A serine near the end of a helix lies at the heart of this site on Cas2, a bacterial CRISPR-associated endoribonuclease. Just beyond it, the chain turns into a strand carrying both acidic and basic side chains.

Target sequence: MMFVLVAYDISDTSRRNRVAKILSSCGERVNFSVFECEFKKAEIFRKLKRELKGAIRPKEDHVRYYPICRKCRNKISVQGYGGTTGHETVRFA

The binder is an antibody Fv, with its VH and VL chains each numbered sequentially.

Starting design: VH: QVQLQQSGAEVMKPGASVKISCKGTGYTFTDFNMEWVKQRPGHGLERIGEIDLDSGKANYNEKFRGKATFTADKSSKTAYMQLSSLTSEDSAVYYCARIDEYVQALVYWGQGTSVTVSS VL: DVLMTQTPLSLPVSLGDQASISCRSSQSLKATYKYILLEWYLQKPGQSPKLLIYKVSKRLSGVPDRFSGSGSGTDFTLKISRVEAEDLGVYYCFQDQEDPPTFGGGTKLEIK

Computed backbone of the complex, before any changes:
């Protein structure tokens, strides 16, 4: 089981929405351009990287992959909860 | 507070064209595609297609190719769907809809626009 | 195109009963990654459709826990453990796994 944080910077709306749809099938969005993804096998993670490579323009777009070890994953801390419940239809002031 | 406000009901004659509007407020209009859905009584929901509001590129379900045309006006934050060569089969309620970015599913829907094609 | 077949077309129930709605796809919806993109919508009379369930089994915030989704492959189910009057309407499944995205034909949940 691999846990990978994926962060992207994509300005084109069509490419950004495509990347977000793909990443949503891998895990959960945790910020506007950050997903926490899980993969049962390294092969599946390599497949994601190939699919995203085909979905972006490398000269304009940026994707970073942060594999997080199992021990470190259990130490992730979150502050500022209030709109991270899995939908962004409501943000409370 | 994402809101999608659609134009009012239309009564049309066969062979005519109609243009339905959908104004999106409470978000950056061009950041999301606008999707269109048809609801014919007794036939449920059918996805017509979508338009990329930034580029203007549309993707249609093959069943609606040549029937539906998507456009948008960025300055008025309004998406449009034109239906051409109307027949009784085009009588339906038409919805615009948008995904929620966290859920990645259609959370935001317009109120619907009824189109009636009468002889 | 992936055909989504819902059964039953009409489901009469008494309030408080359990309801079960089936959605079958014409081809297996395989999760390339973690999630199958399969959704359930409720349309109450005179209203727009409302999302209830996404990714097969995840409830949208605010949806009561009496709603549960399950399934894999070609067979998907929405269950309502204790039907209330506000649950009445037409339920649609929707797949966004394969292009073009497609809705099921609908299941009307009604009294008696």
């Amino acid at each position: 089981m691999m846990f990978v944080l994926v962060a992207y910077d994509i300005s084109d709306t069509s490419r950004r929405n495509r990347v977000a749809k793909i990443l949503s099938s891998c895990g959960e969005r945790v910020n506007f351009s950050v997903f926490e993804c899980e993969f049962k096998k390294a092969e599946i993670f390599r497949k994601l990287k190939r699919e995203l490579k085909g979905a972006i323009r490398p000269k304009e777009d940026h994707v970073r992959y942060y594999p997080i070890c199992r021990k470190c994953r259990n130490k992730i801390s979150v502050q500022g909860y209030g709109g991270t419940t899995g939908h962004e239809t409501v943000r409370f002031a | 507070q994402v809101q999608l406000q659609q134009s009012g009901a239309e009564v049309m004659k066969p062979g005519a064209s109609v243009k339905i509007s959908c104004k999106g407020t409470g978000y950056t209009f061009t950041d999301f595609n606008m999707e269109w859905v048809k609801q014919r009584p007794g036939h449920g929901l059918e996805r017509i297609g979508e338009i990329d509001l930034d580029s203007g590129k549309a993707n249609y379900n093959e069943k609606f190719r040549g029937k539906a045309t998507f456009t948008a006006d960025k300055s008025s934050k309004t998406a449009y769907m034109q239906l051409s060569s109307l027949t009784s089969e085009d009588s339906a309620v038409y919805y615009c809809a948008r995904i929620d970015e966290y859920v990645q599913a259609l959370v935001y829907w317009g109120q619907g626009t009824s189109v009636t094609v009468s002889s | 195109d992936v055909l989504m077949t819902q059964t039953p077309l009409s489901l009469p129930v008494s309030l408080g009963d359990q309801a079960s709605i089936s959605c079958r796809s014409s081809q297996s919806l395989k999760a390339t990654y973690k999630y199958i993109l399969l959704e359930w919508y409720l349309q109450k009379p005179g209203q727009s459709p409302k999302l209830l369930i996404y990714k097969v089994s995840k409830r949208l915030s605010g949806v009561p826990d009496r709603f549960s989704g399950s399934g894999s492959g070609t067979d998907f189910t929405l269950k309502i453990s204790r039907v209330e009057a506000e649950d009445l309407g037409v339920y649609y499944c929707f797949q966004d796994q394969e292009d073009p995205p497609t809705f099921g034909g609908g299941t009307k949940l009604e009294i008696k």

That serine is target S25, and the starting design meets it with CDR-L1, while VH lies against target T13, S14, R16 and R29. Every structure and binding outcome here is computed, and none has experimental support. Each variant is compared with the reference, the best design up to that point.

## VL K34G

What happens to binding in the VL K34G variant?

Prediction: It likely goes down.

VL K34, in CDR-L1, makes a backbone-to-backbone hydrogen bond with target S25, rests against C26 and forms a salt bridge with E38. With glycine, the complex has no reliable modelled arrangement. Glycine can still hydrogen bond through its backbone, so the likely costs are the missing side chain and a floppier loop.

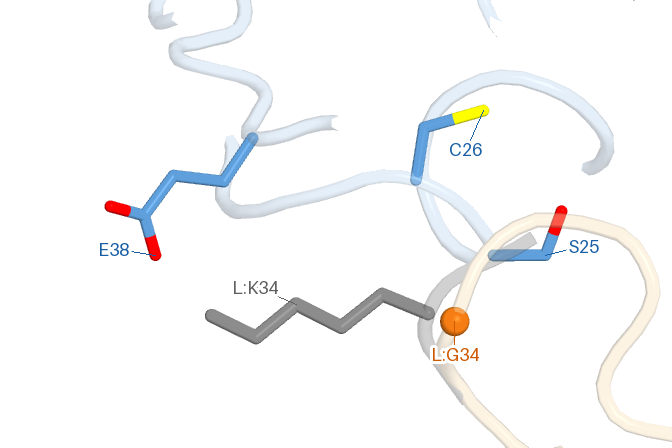
VL K34G beside target S25, C26 and E38, with the old side chain gray, the new one orange and target residues blue. Here and below, any dashes link polar atoms that lie close in one sampled model; the text follows the consensus of the predictions, so the two can differ.

## VL L60S

Does VL L60S make the binder bind the target better?

Prediction: No, binding stays about the same.

Neither leucine nor serine at this CDR-L2 position keeps a lasting contact with the target, which probably explains the indifference. Elsewhere, VL Y33 stops packing against target E51, at no evident cost.

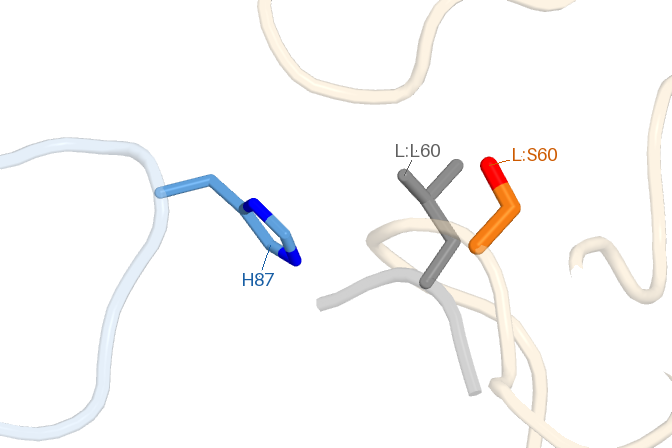
VL L60S with target H87.

## VH D52R

After VH D52R, how well does this binder bind?

Prediction: Probably about as well as before.

VH D52, in CDR-H2, hydrogen bonds to the backbone of target S14. Arginine only grazes S14, and VH T30 loses its backbone hydrogen bond to target T13. Since even a charge reversal is tolerated, neither the negative charge nor these bonds seem essential.

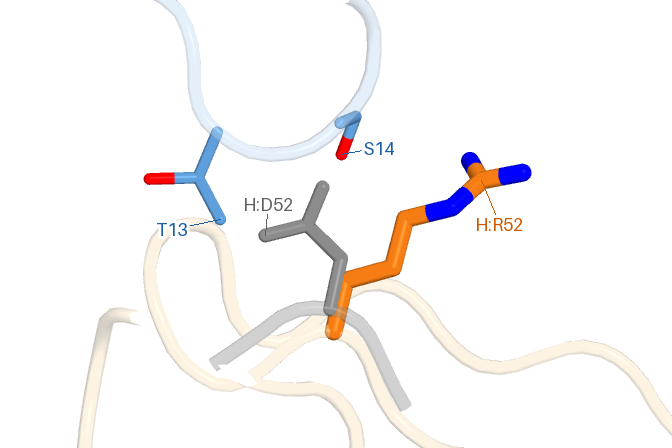
VH D52R near target T13 and S14.

## VH D31E

Does the binder bind the target better with VH D31E?

Prediction: No, about the same.

VH D31, in CDR-H1, forms a salt bridge with target R16. Glutamate keeps the charge but is one carbon longer, and it makes a backbone hydrogen bond to R16 instead. Either the two interactions are of similar worth or neither contributes much.

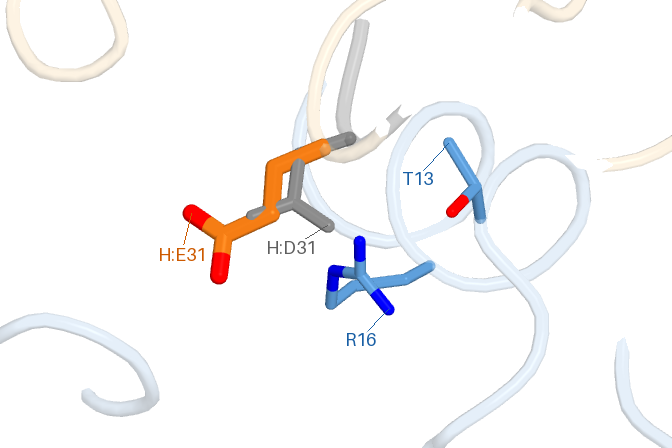
VH D31E near target T13 and R16.

## VL Y35D

If you try VL Y35D, what outcome for binding do you anticipate?

Prediction: A large decline.

VL Y35, in CDR-L1, lies across target S25, G27 and E28, hydrogen bonding to E28 and, backbone to backbone, to S25. The aspartate variant finds no convincing placement on the target. Losing the ring probably matters, since glycine G27 leaves room for a flat partner, and a new negative charge near E28 may add repulsion.

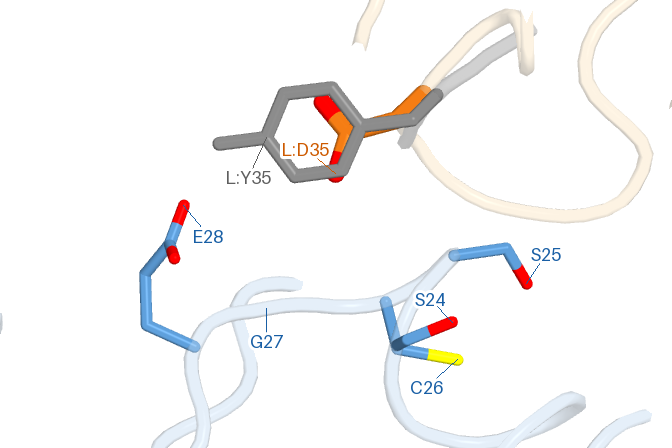
VL Y35D beside the target stretch from S24 to E28.

## VH F32L

What happens to binding in the VH F32L variant?

Prediction: It likely goes up.

VH F32, in CDR-H1, only brushes target T13 and N17, and leucine brushes N17 alone. VL Y33 also gives up its packing on target E51, though it keeps the hydrogen bond. These contacts do not explain the gain. VH F32L is carried forward in the new reference.

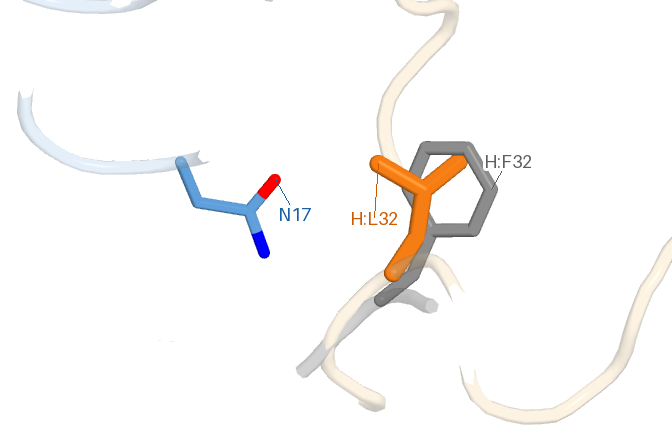
VH F32L with target N17.

## VL K55Y

Does VL K55Y make the binder bind the target better?

Prediction: No, it binds far worse.

VL K55, in CDR-L2, hydrogen bonds to the backbones of target S24 and G27 and to the S24 side chain, and forms a salt bridge with E28. Tyrosine packs on S24 but keeps only the bond to its backbone. A lysine amine can serve several oxygen atoms at once, which a tyrosine hydroxyl probably cannot match here.

The effects spread. VH Q104 and VL Y33 gain some packing, but VH D31 and D52 lose their contacts with target R16, T13 and S14.

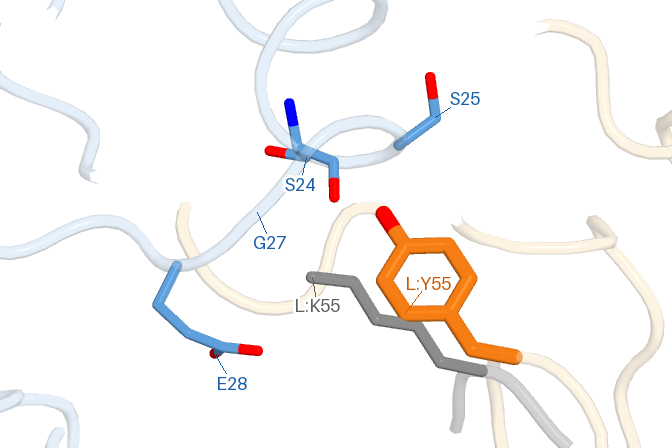
VL K55Y among target S24, S25, G27 and E28.

## VH Y102L

After VH Y102L, how well does this binder bind?

Prediction: Probably much less well than before.

In the current reference, VH Y102 of CDR-H3 lies along target R29, V30 and N31. Leucine keeps R29 and touches H87, but leaves V30 and N31. Meanwhile VH D52 comes close to the like-charged target D12, and VL K34 stops packing on target E38. This strand seems to need a broader surface than leucine offers.

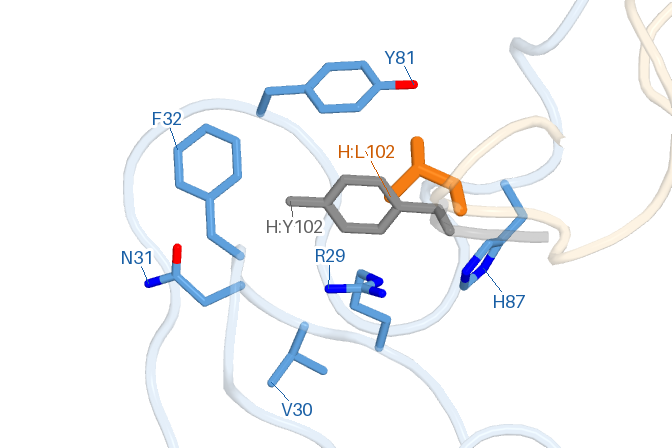
VH Y102L with target R29, V30, N31 and H87 among the surrounding residues.

## VL Y33I

Does the binder bind the target better with VL Y33I?

Prediction: No, much worse.

VL Y33, in CDR-L1, nestles against target S25, C26, I44 and L48 and hydrogen bonds to E51. With isoleucine, the binder's position on the target becomes uncertain. Tyrosine suits a greasy hollow with an acidic rim, whereas isoleucine is shorter, branched and without a hydroxyl. Hydrophobicity alone appears insufficient.

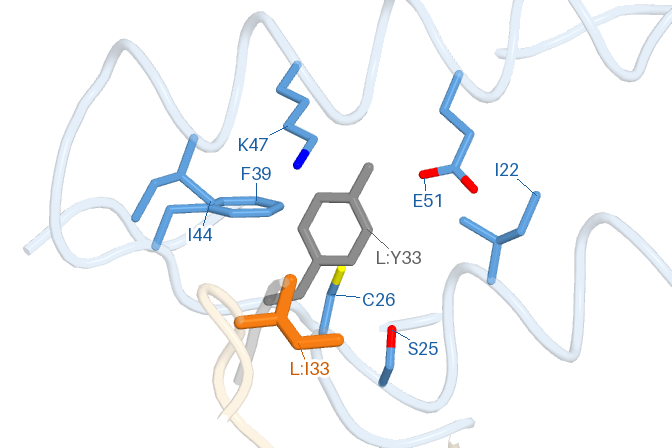
VL Y33I with nearby target residues including S25, C26, I44 and E51.

## VL Y35R

If you try VL Y35R, what do you expect for binding?

Prediction: A steep decline.

Arginine could in principle pair with target E28, yet no dependable bound structure emerges to replace tyrosine's contacts with S25, G27 and E28. Both charges now fare badly at this position, which points to loss of the aromatic ring as the shared cause.

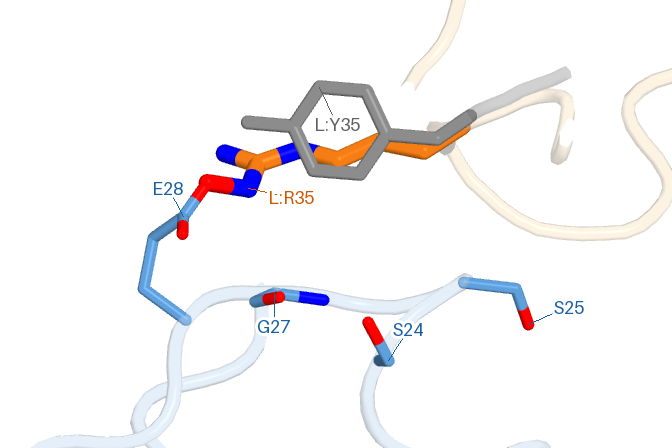
VL Y35R near target S24, S25, G27 and E28.

## VH D52Y

What happens to binding in the VH D52Y variant?

Prediction: It likely goes up.

In the reference, VH D52 touches target T13 and hydrogen bonds to both the backbone and side chain of S14. Tyrosine trades those bonds for packing across T13, S14 and N17. VH T30 loses its bond to T13, but VH D54 now packs there, VL L37 reaches target S25, and VL D96 adds a backbone hydrogen bond to target K21.

Aspartate and arginine perform alike here, so a ring covering the helix surface probably matters more than charge. VH D52Y joins the reference.

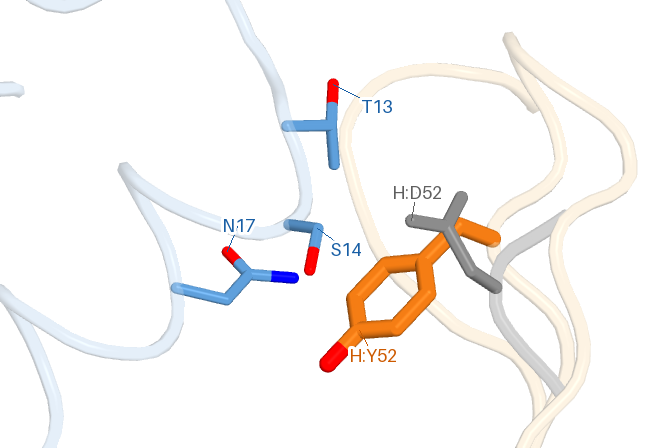
VH D52Y against target T13, S14 and N17.

## VL L37F

Does VL L37F make the binder bind the target better?

Prediction: Yes, binding goes up.

VL L37, in CDR-L1, packs against target K21 and S25. Phenylalanine keeps both and adds S24, while VH Q104 gains packing on K21. The larger ring plausibly fills spare room along the helix. VL K55 loses its salt bridge with target E28, suggesting that this bridge is dispensable and that the lysine's hydrogen bonds may count for more. The reference now includes VL L37F.

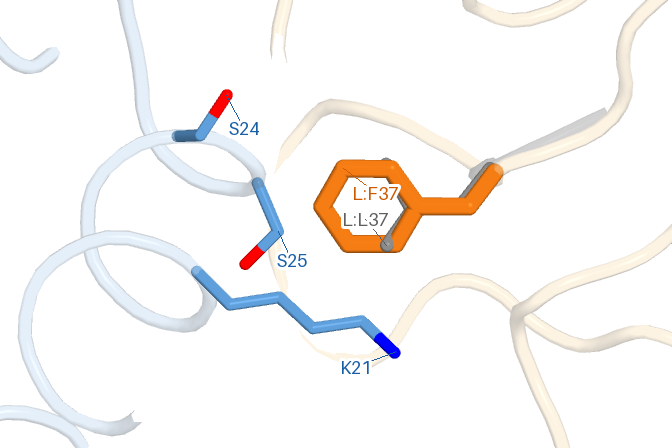
VL L37F against target K21, S24 and S25.

## VH Y102Q

After VH Y102Q, how well does this binder bind?

Prediction: Probably less well than before.

VH Y102 now covers target R29, V30, N31 and H87. Glutamine keeps only R29, adding a hydrogen bond to its backbone. VL K55 gains packing on target S24 but loses its bond to G27, VH D31 loses its bond to target R16, and VH E101 stops packing on R29. As with leucine, the narrower coverage of the strand is a likely cause.

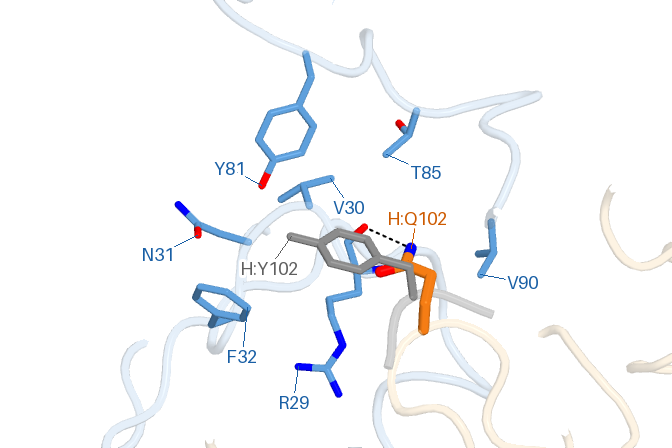
VH Y102Q with target R29, V30, N31 and their neighbours.

## VL Y35R on the current reference

Does the binder, now carrying VH D52Y and VL L37F, bind better with VL Y35R?

Prediction: No, far worse.

Tyrosine still makes the same contacts with target S25, G27 and E28, and the arginine variant again has no trustworthy bound arrangement. Added packing elsewhere apparently cannot make up for this ring.

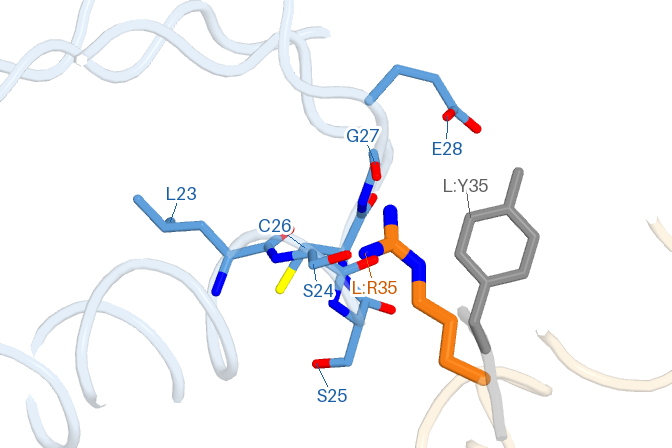
VL Y35R, laid onto the earlier design's pose, beside target L23 through E28.

## VH Y102W

If you try VH Y102W, what outcome for binding do you anticipate?

Prediction: Essentially no change.

Tryptophan preserves tyrosine's packing on target R29, V30 and N31, and exchanges H87 for V90 and F92. The surrounding contacts shift as they do with glutamine, and VH T30 also gains a backbone hydrogen bond to target R16. Those shared losses are tolerated here, which supports aromatic coverage of the strand as the deciding feature. The reference keeps tyrosine.

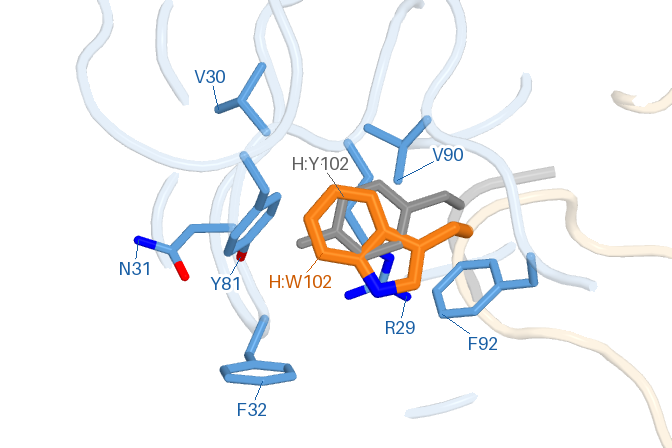
VH Y102W with target residues including R29, V30, N31, V90 and F92.

## What this target wants

The best design carries VH F32L+D52Y and VL L37F. Its interface is modelled with confidence, and it is predicted to bind far better than the start.

Final design: VH: QVQLQQSGAEVMKPGASVKISCKGTGYTFTDLNMEWVKQRPGHGLERIGEIYLDSGKANYNEKFRGKATFTADKSSKTAYMQLSSLTSEDSAVYYCARIDEYVQALVYWGQGTSVTVSS VL: DVLMTQTPLSLPVSLGDQASISCRSSQSLKATYKYIFLEWYLQKPGQSPKLLIYKVSKRLSGVPDRFSGSGSGTDFTLKISRVEAEDLGVYYCFQDQEDPPTFGGGTKLEIK

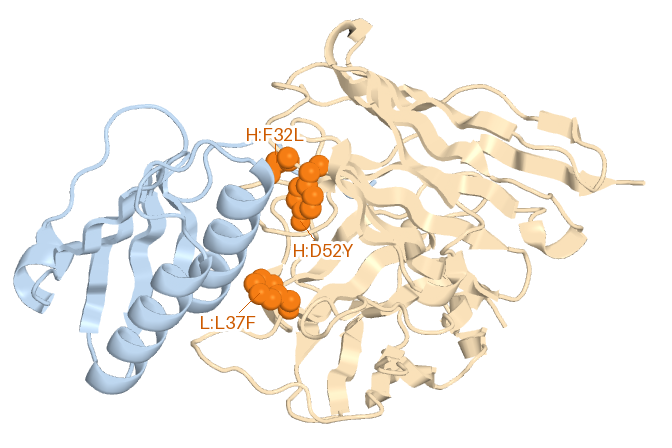
The whole final complex, with the target pale blue, the binder pale orange and side chains that differ from the start as orange spheres.

The predictions favor an interface centred on target S24 to E28. That means tyrosine at VL 33 for the hollow by I44 and L48, tyrosine at VL 35 over G27, lysine at VL 34 facing E38, and lysine at VL 55 to hydrogen bond with S24 and G27.

Around this core, they favor broad rings: phenylalanine at VL 37 against target K21, S24 and S25, tyrosine at VH 52 over T13, S14 and N17, and tyrosine or tryptophan at VH 102 along R29 to N31. Leucine is preferred to phenylalanine at VH 32 for unclear reasons, while VH 31 and VL 60 tolerate the replacements tried.

The changes to avoid, by these predictions, are glycine at VL 34, a ring in place of VL K55, and any trade of the tyrosines at VL 33, VL 35 or VH 102 for a non-aromatic side chain, even one whose charge looks complementary.